# Editing a minibinder against a Copia-like N-terminal domain

The target is a retrotransposon Copia-like N-terminal domain-containing protein from Magnoliopsida.

Target sequence: MAALNPSTLIEYLAGIETLNGSNFSDWKQKIDITLGILDLDLALCEDEPPKPNNESTTEQKAKYTKWKMSNRMSLMIMKGSIGKTIRGVIPDEYNAKSFMSNVHEQFVGPTKALANL

Starting binder sequence: SDDLLLELIVFRNGEIVGSLRIYRDENGKVYGILRIPDIEESYDKARIIKEDVEYVFGIDVEVEYVN

Computed backbone of the complex, before any changes:
């Protein structure tokens, strides 16, 4: 895929409707697409790899660095697209995969605590 | 003034500690301003966020330390 300019990528991200009680499926789809385009979805798909040491290969070190960046950036992007009121009800997590699971639980899980807001 | 395109919230241990705001100036140049506390615990975090955002979005990010 040809590289998008910064303005286009940022405007697409800014155009994602803030998460609310009626748009979780649409919101998640657009977040997943955005993270995939930015190559930031690794931490949503895979668990944190082992911390590197002196015996780690260059590839293992690079994977760890990429995972950590993916985790930090995807959390910031997801939280930025969730309104303050809803964000305050979602349990926070260091791990982006766990955070998305918590969001999912609030809208489509057994409690559906935020589905009607 | 410059157009605010996007605001991202900076968290530390589940608490809001700062913000990253991305603007477009009158010439169409896109840049970021990271506002984060001027404390030792923030310095590595600020450097990492700046580097990540500059890499991912291809923009310049300026760090503004706040009291």
């Amino acid at each position: 895929m040809a590289a998008l300019n910064p303005s286009t990528l940022i405007e697409y991200l800014a155009g994602i409707e803030t998460l609310n009680g009626s748009n979780f499926s649409d919101w998640k789809q657009k977040i997943d697409i955005t993270l995939g385009i930015l190559d930031l979805d690794l931490a949503l798909c895979e668990d944190e790899p082992p911390k590197p040491n002196n015996e780690s290969t260059t590839e293992q070190k690079a994977k760890y660095t990429k995972w950590k960046m993916s985790n930090r950036m995807s959390l910031m992007i997801m939280k930025g697209s969730i309104g303050k009121t809803i964000r305050g009800v979602i349990p926070d997590e260091y791990n982006a995969k766990s955070f998305m699971s918590n969001v999912h639980e609030q809208f489509v899980g057994p409690t559906k605590a935020l589905a009607n807001l | 003034s410059d157009d605010l395109l996007l605001e991202l919230i900076v968290f530390r241990n589940g608490e809001i500690v700062g913000s990253l705001r991305i603007y477009r100036d009158e010439n169409g140049k896109v840049y970021g301003i990271l506002r984060i506390p001027d404390i030792e615990e923030s310095y590595d975090k600020a450097r990492i966020i700046k580097e990540d955002v500059e890499y991912v979005f291809g923009i310049d990010v300026e760090v503004e330390y706040v009291n």

All structures and binding changes here are computed predictions, not measurements.

## 1. Val56→Phe

With Val56→Phe, the complex is predicted to be far looser than with the baseline, the best design so far, which keeps valine. In the binder's helix, Val56 nestles against target Leu38, Leu40, Met69 and Met73. The mutant cannot be placed reliably on the target, suggesting that this hydrophobic patch has too little room for a ring.

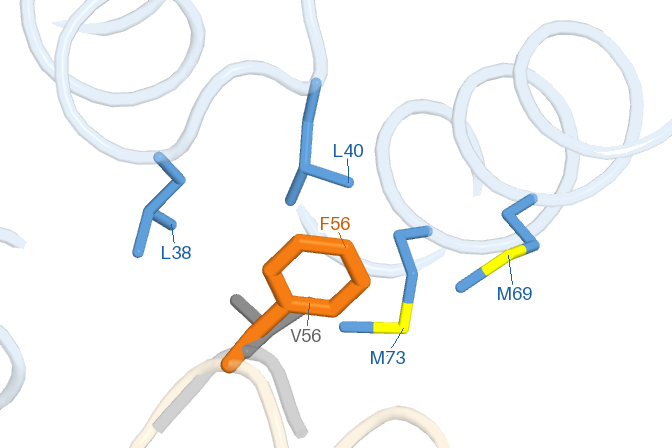
Val56→Phe beside target Leu38, Leu40, Met69 and Met73, with the old side chain gray, the new one orange and target residues blue. Dashes in these pictures mark polar contacts in a single prediction; the text goes by what most predictions agree on, which may be fewer bonds.

## 2. Leu8→Lys

Leu8→Lys does essentially nothing to predicted binding, and the baseline stands. On the binder's first strand, leucine rests against target Met76, whereas lysine only grazes Gly80 and Ser81. Binder Val30 gains contact with target Pro6, and binder Arg24 loses its salt bridge to target Glu11. Neither lost contact appears essential.

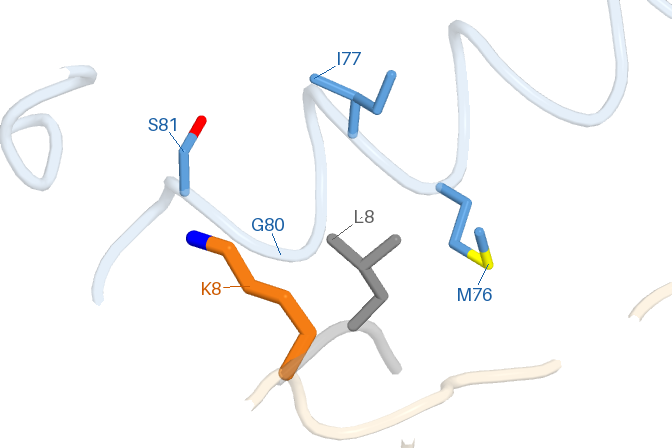
Leu8→Lys with target Met76, Ile77, Gly80 and Ser81.

## 3. Asp52→Gln

Against the baseline, Asp52→Gln is predicted to bind worse and is dropped. The binder's helical Asp52 lies against target Met69 and Met73 and forms a salt bridge with Arg72. Glutamine is longer and uncharged, and the mutant's placement is uncertain. Losing the charge pair is a plausible cause.

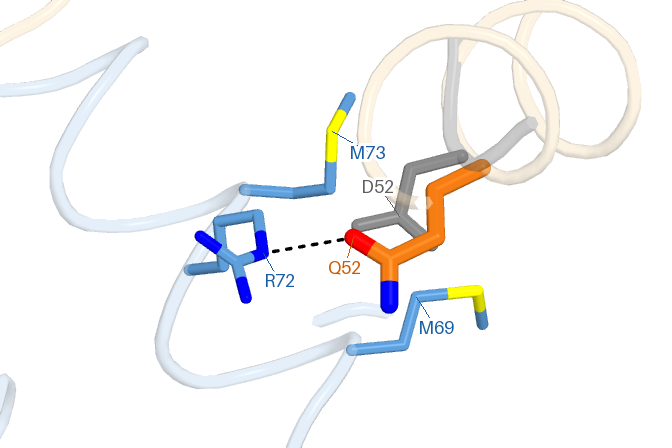
Asp52→Gln with target Met69, Arg72 and Met73.

## 4. Gly14→Asp

The complex bearing Gly14→Asp is predicted to be far tighter, and this mutant becomes the baseline. The binder's loop glycine makes a backbone hydrogen bond to target Asp92. Aspartate instead rests against Asp92, bringing two negative charges together. That would normally be unfavorable, so the contacts do not explain the gain.

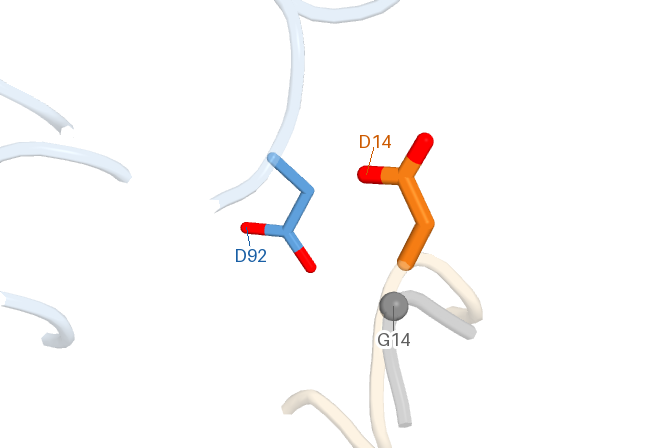
Gly14→Asp with target Asp92.

## 5. Asp52→Tyr

Asp52→Tyr sharply reduces predicted binding, so aspartate stays. Tyrosine cannot form the salt bridge to target Arg72, and its ring may crowd Met69 and Met73. The model finds no dependable arrangement for the complex, leaving both explanations as inferences.

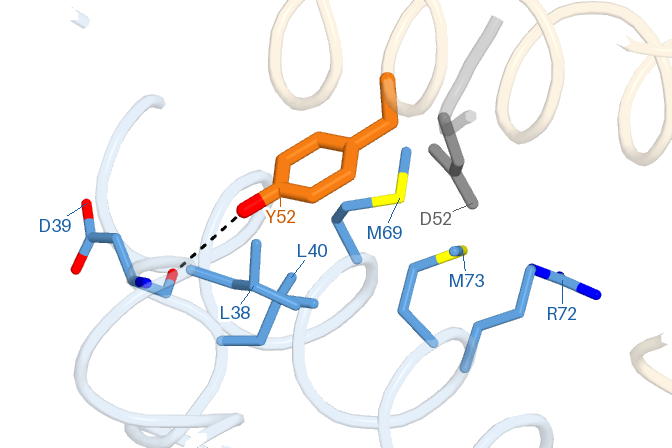
Asp52→Tyr with target Leu38, Asp39, Leu40, Met69, Arg72 and Met73.

## 6. Ile59→Met

Ile59→Met comes out about equal to the baseline in predicted binding and is not kept. In the loop after the binder's helix, isoleucine contacts target Pro6, while the more flexible methionine reaches Ile10. Binder Phe57 also exchanges target Leu38 for Leu9, Leu13 and Met73. One set of hydrophobic contacts seems to substitute for another.

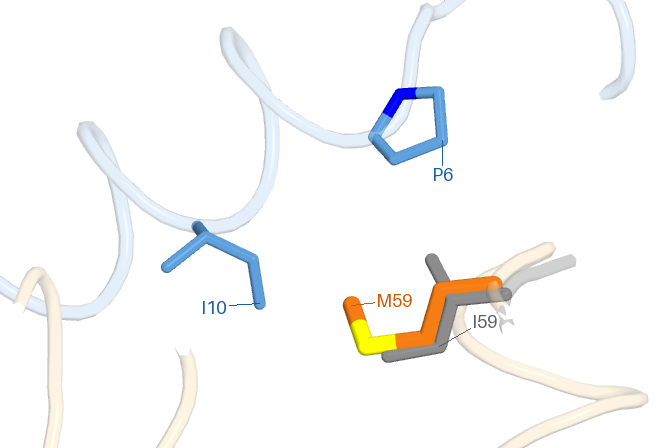
Ile59→Met with target Pro6 and Ile10.

## 7. Ile49→Val

With Ile49→Val, the complex is expected to be tighter, making this the new baseline. The edit trims one carbon from a side chain in the binder's helix. Neither residue touches the target consistently, so direct contacts offer no explanation, though the helix might settle differently within the binder.

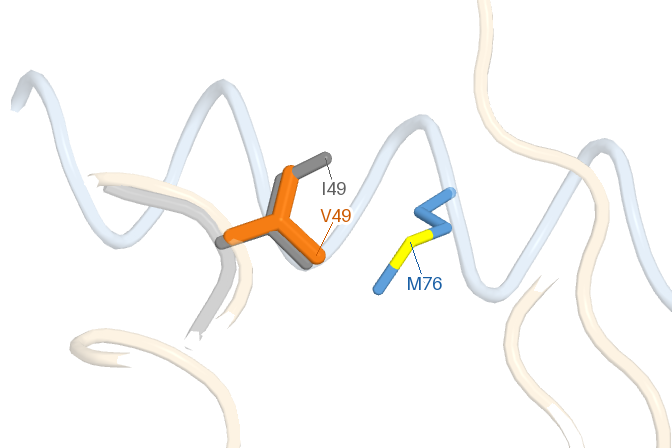
Ile49→Val with target Met76.

## 8. Asp52→Phe

Asp52→Phe greatly weakens predicted binding and is discarded. Again, the binder has no reliable placement. A hydrophobic ring might seem suited to target Met69 and Met73, but it cannot replace the salt bridge with Arg72. All three substitutions here remove the charge and add size, so either change could matter.

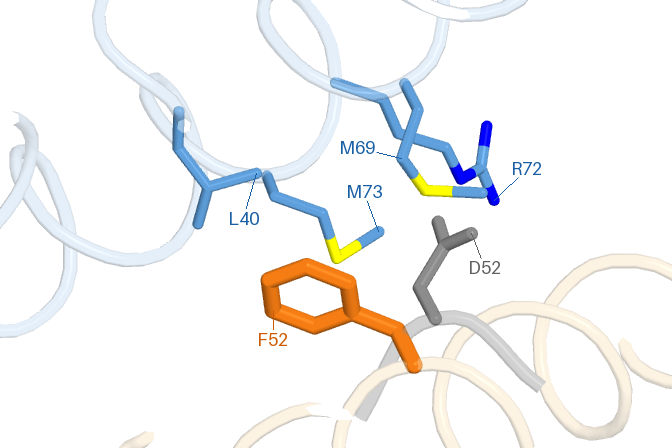
Asp52→Phe with target Leu40, Met69, Arg72 and Met73.

## 9. Ile9→Pro and Phe57→Leu

Together, Ile9→Pro and Phe57→Leu are predicted to outperform the baseline, and both are carried forward. On the binder's first strand, Ile9 only brushes target Met76, whereas proline sits against Gly80. In the helix, Phe57 contacts target Ile10 and Leu38, while leucine meets Leu9, Ile10 and Leu13.

Binder Asn13 gains a backbone hydrogen bond to target Lys79, and binder Val30 reaches target Pro6. Binder Arg24 loses its hydrogen bond to target Ser7 and its salt bridge to Glu11. The binder may be seated more snugly, but neither edit can be credited alone.

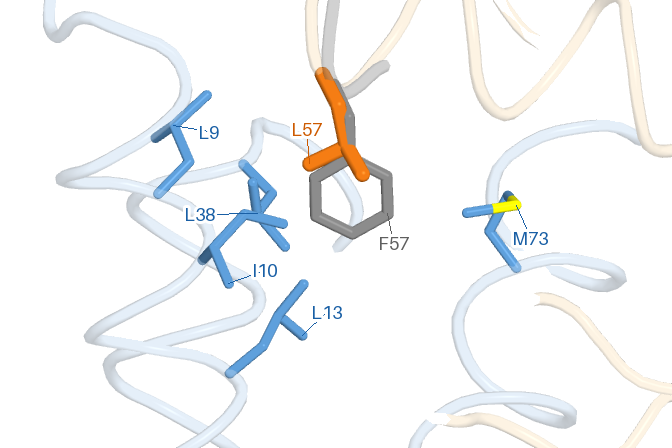
Phe57→Leu with target Leu9, Ile10, Leu13, Leu38 and Met73.

## 10. Val53→Thr

The Val53→Thr complex is predicted to be about as tight as the baseline, which is retained. In the binder's helix, valine leans on target Met73. Threonine swaps a methyl for a hydroxyl and makes only faint contact, so this packing seems to contribute little.

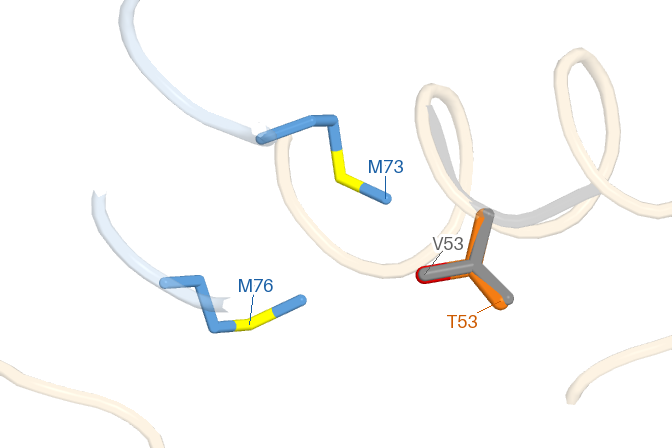
Val53→Thr with target Met73 and Met76.

## 11. Asn13→Pro

Asn13→Pro reduces predicted binding and is set aside. The binder's loop loses its backbone hydrogen bond to target Lys79, and proline merely skims Asp92. Binder Phe11, Asp14 and Val30 lose contact with target Arg87, Asp92 and Pro6, respectively, although binder Pro9 gains target Lys79 and binder Val10 gains Met76. Proline's rigid backbone may distort the loop.

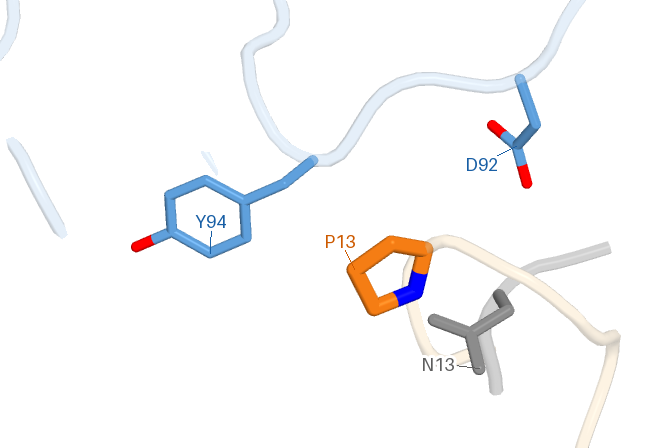
Asn13→Pro with target Asp92 and Tyr94.

## 12. Leu6→Ala

Leu6→Ala is roughly equivalent to the baseline in predicted binding, so leucine remains. From the binder's first strand, leucine covers target Ile10, Leu13 and Ala14, while alanine scarcely reaches Ile10. Even a well-packed side chain can apparently be dispensable.

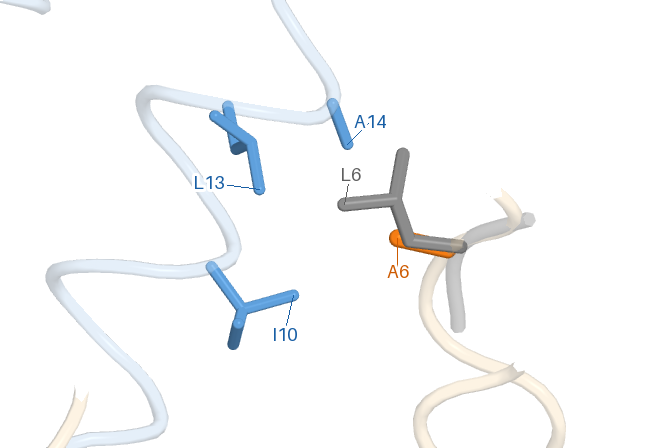
Leu6→Ala with target Ile10, Leu13 and Ala14.

## 13. Leu6→Trp

The complex bearing Leu6→Trp is predicted to be looser, and the baseline holds. Tryptophan leaves target Ile10, keeps Leu13 and Ala14, and reaches Ile77 and Gly80, hydrogen bonding to the latter's backbone. Binder Pro9 shifts from target Gly80 to Lys79 and Arg87, and binder Arg24 regains its salt bridge to target Glu11.

Meanwhile, binder Asn13 loses its hydrogen bond to target Lys79, and binder Val30 leaves target Pro6. Since alanine is tolerated, the likely trouble is bulk that displaces the binder.

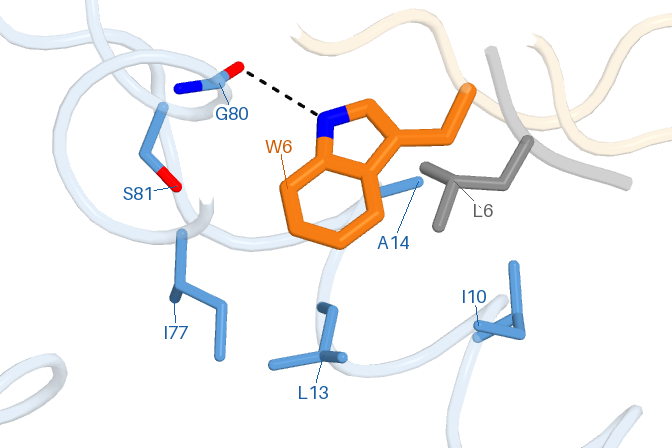
Leu6→Trp with target Ile10, Leu13, Ala14, Ile77, Gly80 and Ser81.

## 14. Tyr55→Ser

Tyr55→Ser leaves predicted binding essentially unchanged and is not adopted. Tyrosine in the binder's helix lies against target Met69, which the much smaller serine hardly reaches. The ring seems optional, perhaps because binder Asp52 and Val56 also cover that methionine.

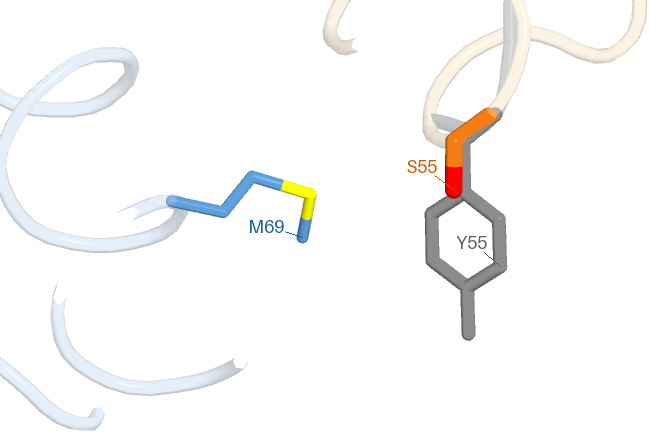
Tyr55→Ser with target Met69.

## 15. Val30→Ile

Set against the baseline, Val30→Ile is predicted to bind about equally well, and valine stays. On the binder's third strand, both side chains contact target Pro6 and Ser7. The extra carbon finds no new partner, consistent with the lack of change.

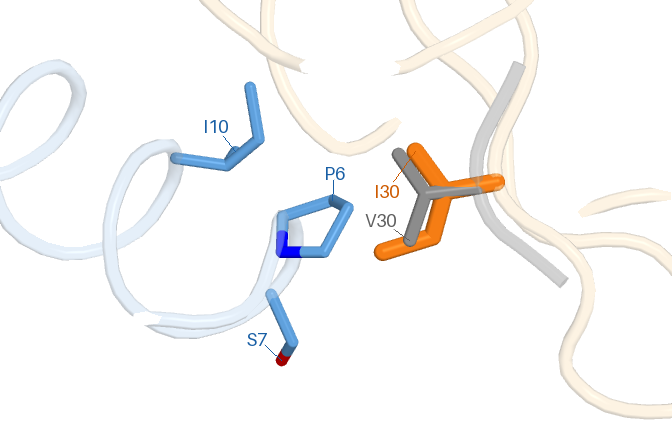
Val30→Ile with target Pro6, Ser7 and Ile10.

## 16. Phe11→His

With Phe11→His, the complex is expected to be looser, so phenylalanine is retained. On the binder's first strand, it lies against target Lys79 and Arg87, whose long side chains can pack against a ring. Histidine keeps Lys79 and hydrogen bonds to it, but loses Arg87.

Binder Pro9 gains target Lys79 and binder Arg24 pairs with target Glu11, while binder Asn13 loses its backbone bond to Lys79. The new polar contacts apparently do not compensate.

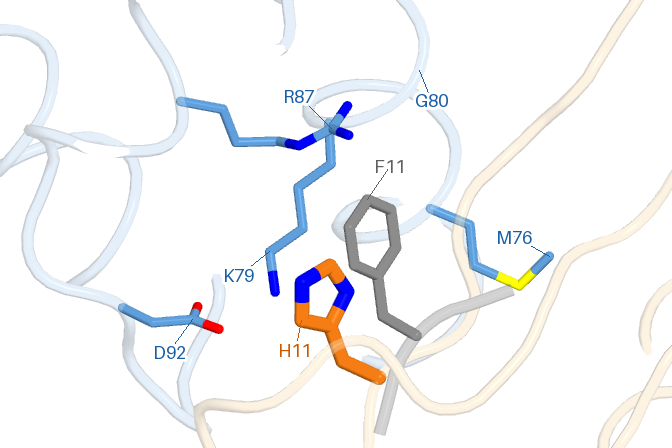
Phe11→His with target Met76, Lys79, Gly80, Arg87 and Asp92.

## The resulting design

The best design carries Ile9→Pro, Gly14→Asp, Ile49→Val and Phe57→Leu. It is predicted to bind far better than the starting binder, with a confidently modelled interface.

Final binder sequence: SDDLLLELPVFRNDEIVGSLRIYRDENGKVYGILRIPDIEESYDKARIVKEDVEYVLGIDVEVEYVN

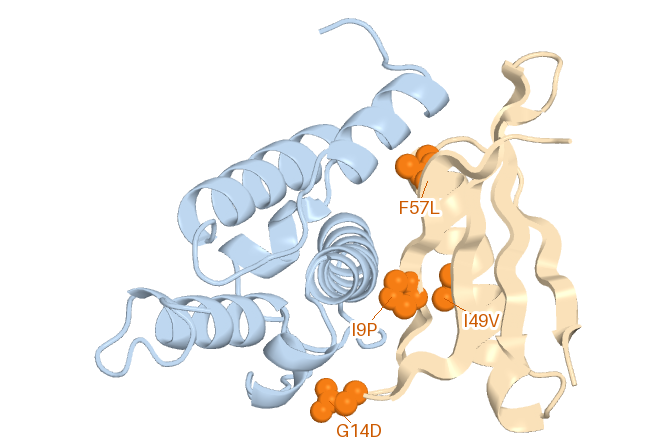
The final complex, with the target pale blue, the binder pale orange and side chains that differ from the start as orange spheres.

## What this target wants from a binder

The predictions favor a binder helix with a compact hydrophobic residue, Val56, against target Leu38, Leu40, Met69 and Met73, and a short acidic one, Asp52, paired with target Arg72. Aromatic rings at either position are the clearest thing to avoid. Binder Leu57, against target Leu9, Ile10 and Leu13, is favored together with Pro9 against target Gly80.

Along the binder's first strand and loop, the predictions favor a nonpolar ring at position 11 across target Lys79 and Arg87, and a backbone at position 13 that can hydrogen bond to Lys79. Binder Asp14 and Val49 are also preferred, for reasons the contacts leave open.

Binder positions 8, 30, 53, 55 and 59 tolerate the substitutions tried, and position 6 accepts alanine. Avoid tryptophan at 6, histidine at 11 and proline at 13, each of which sacrifices the backbone bond to target Lys79 and is predicted to weaken binding.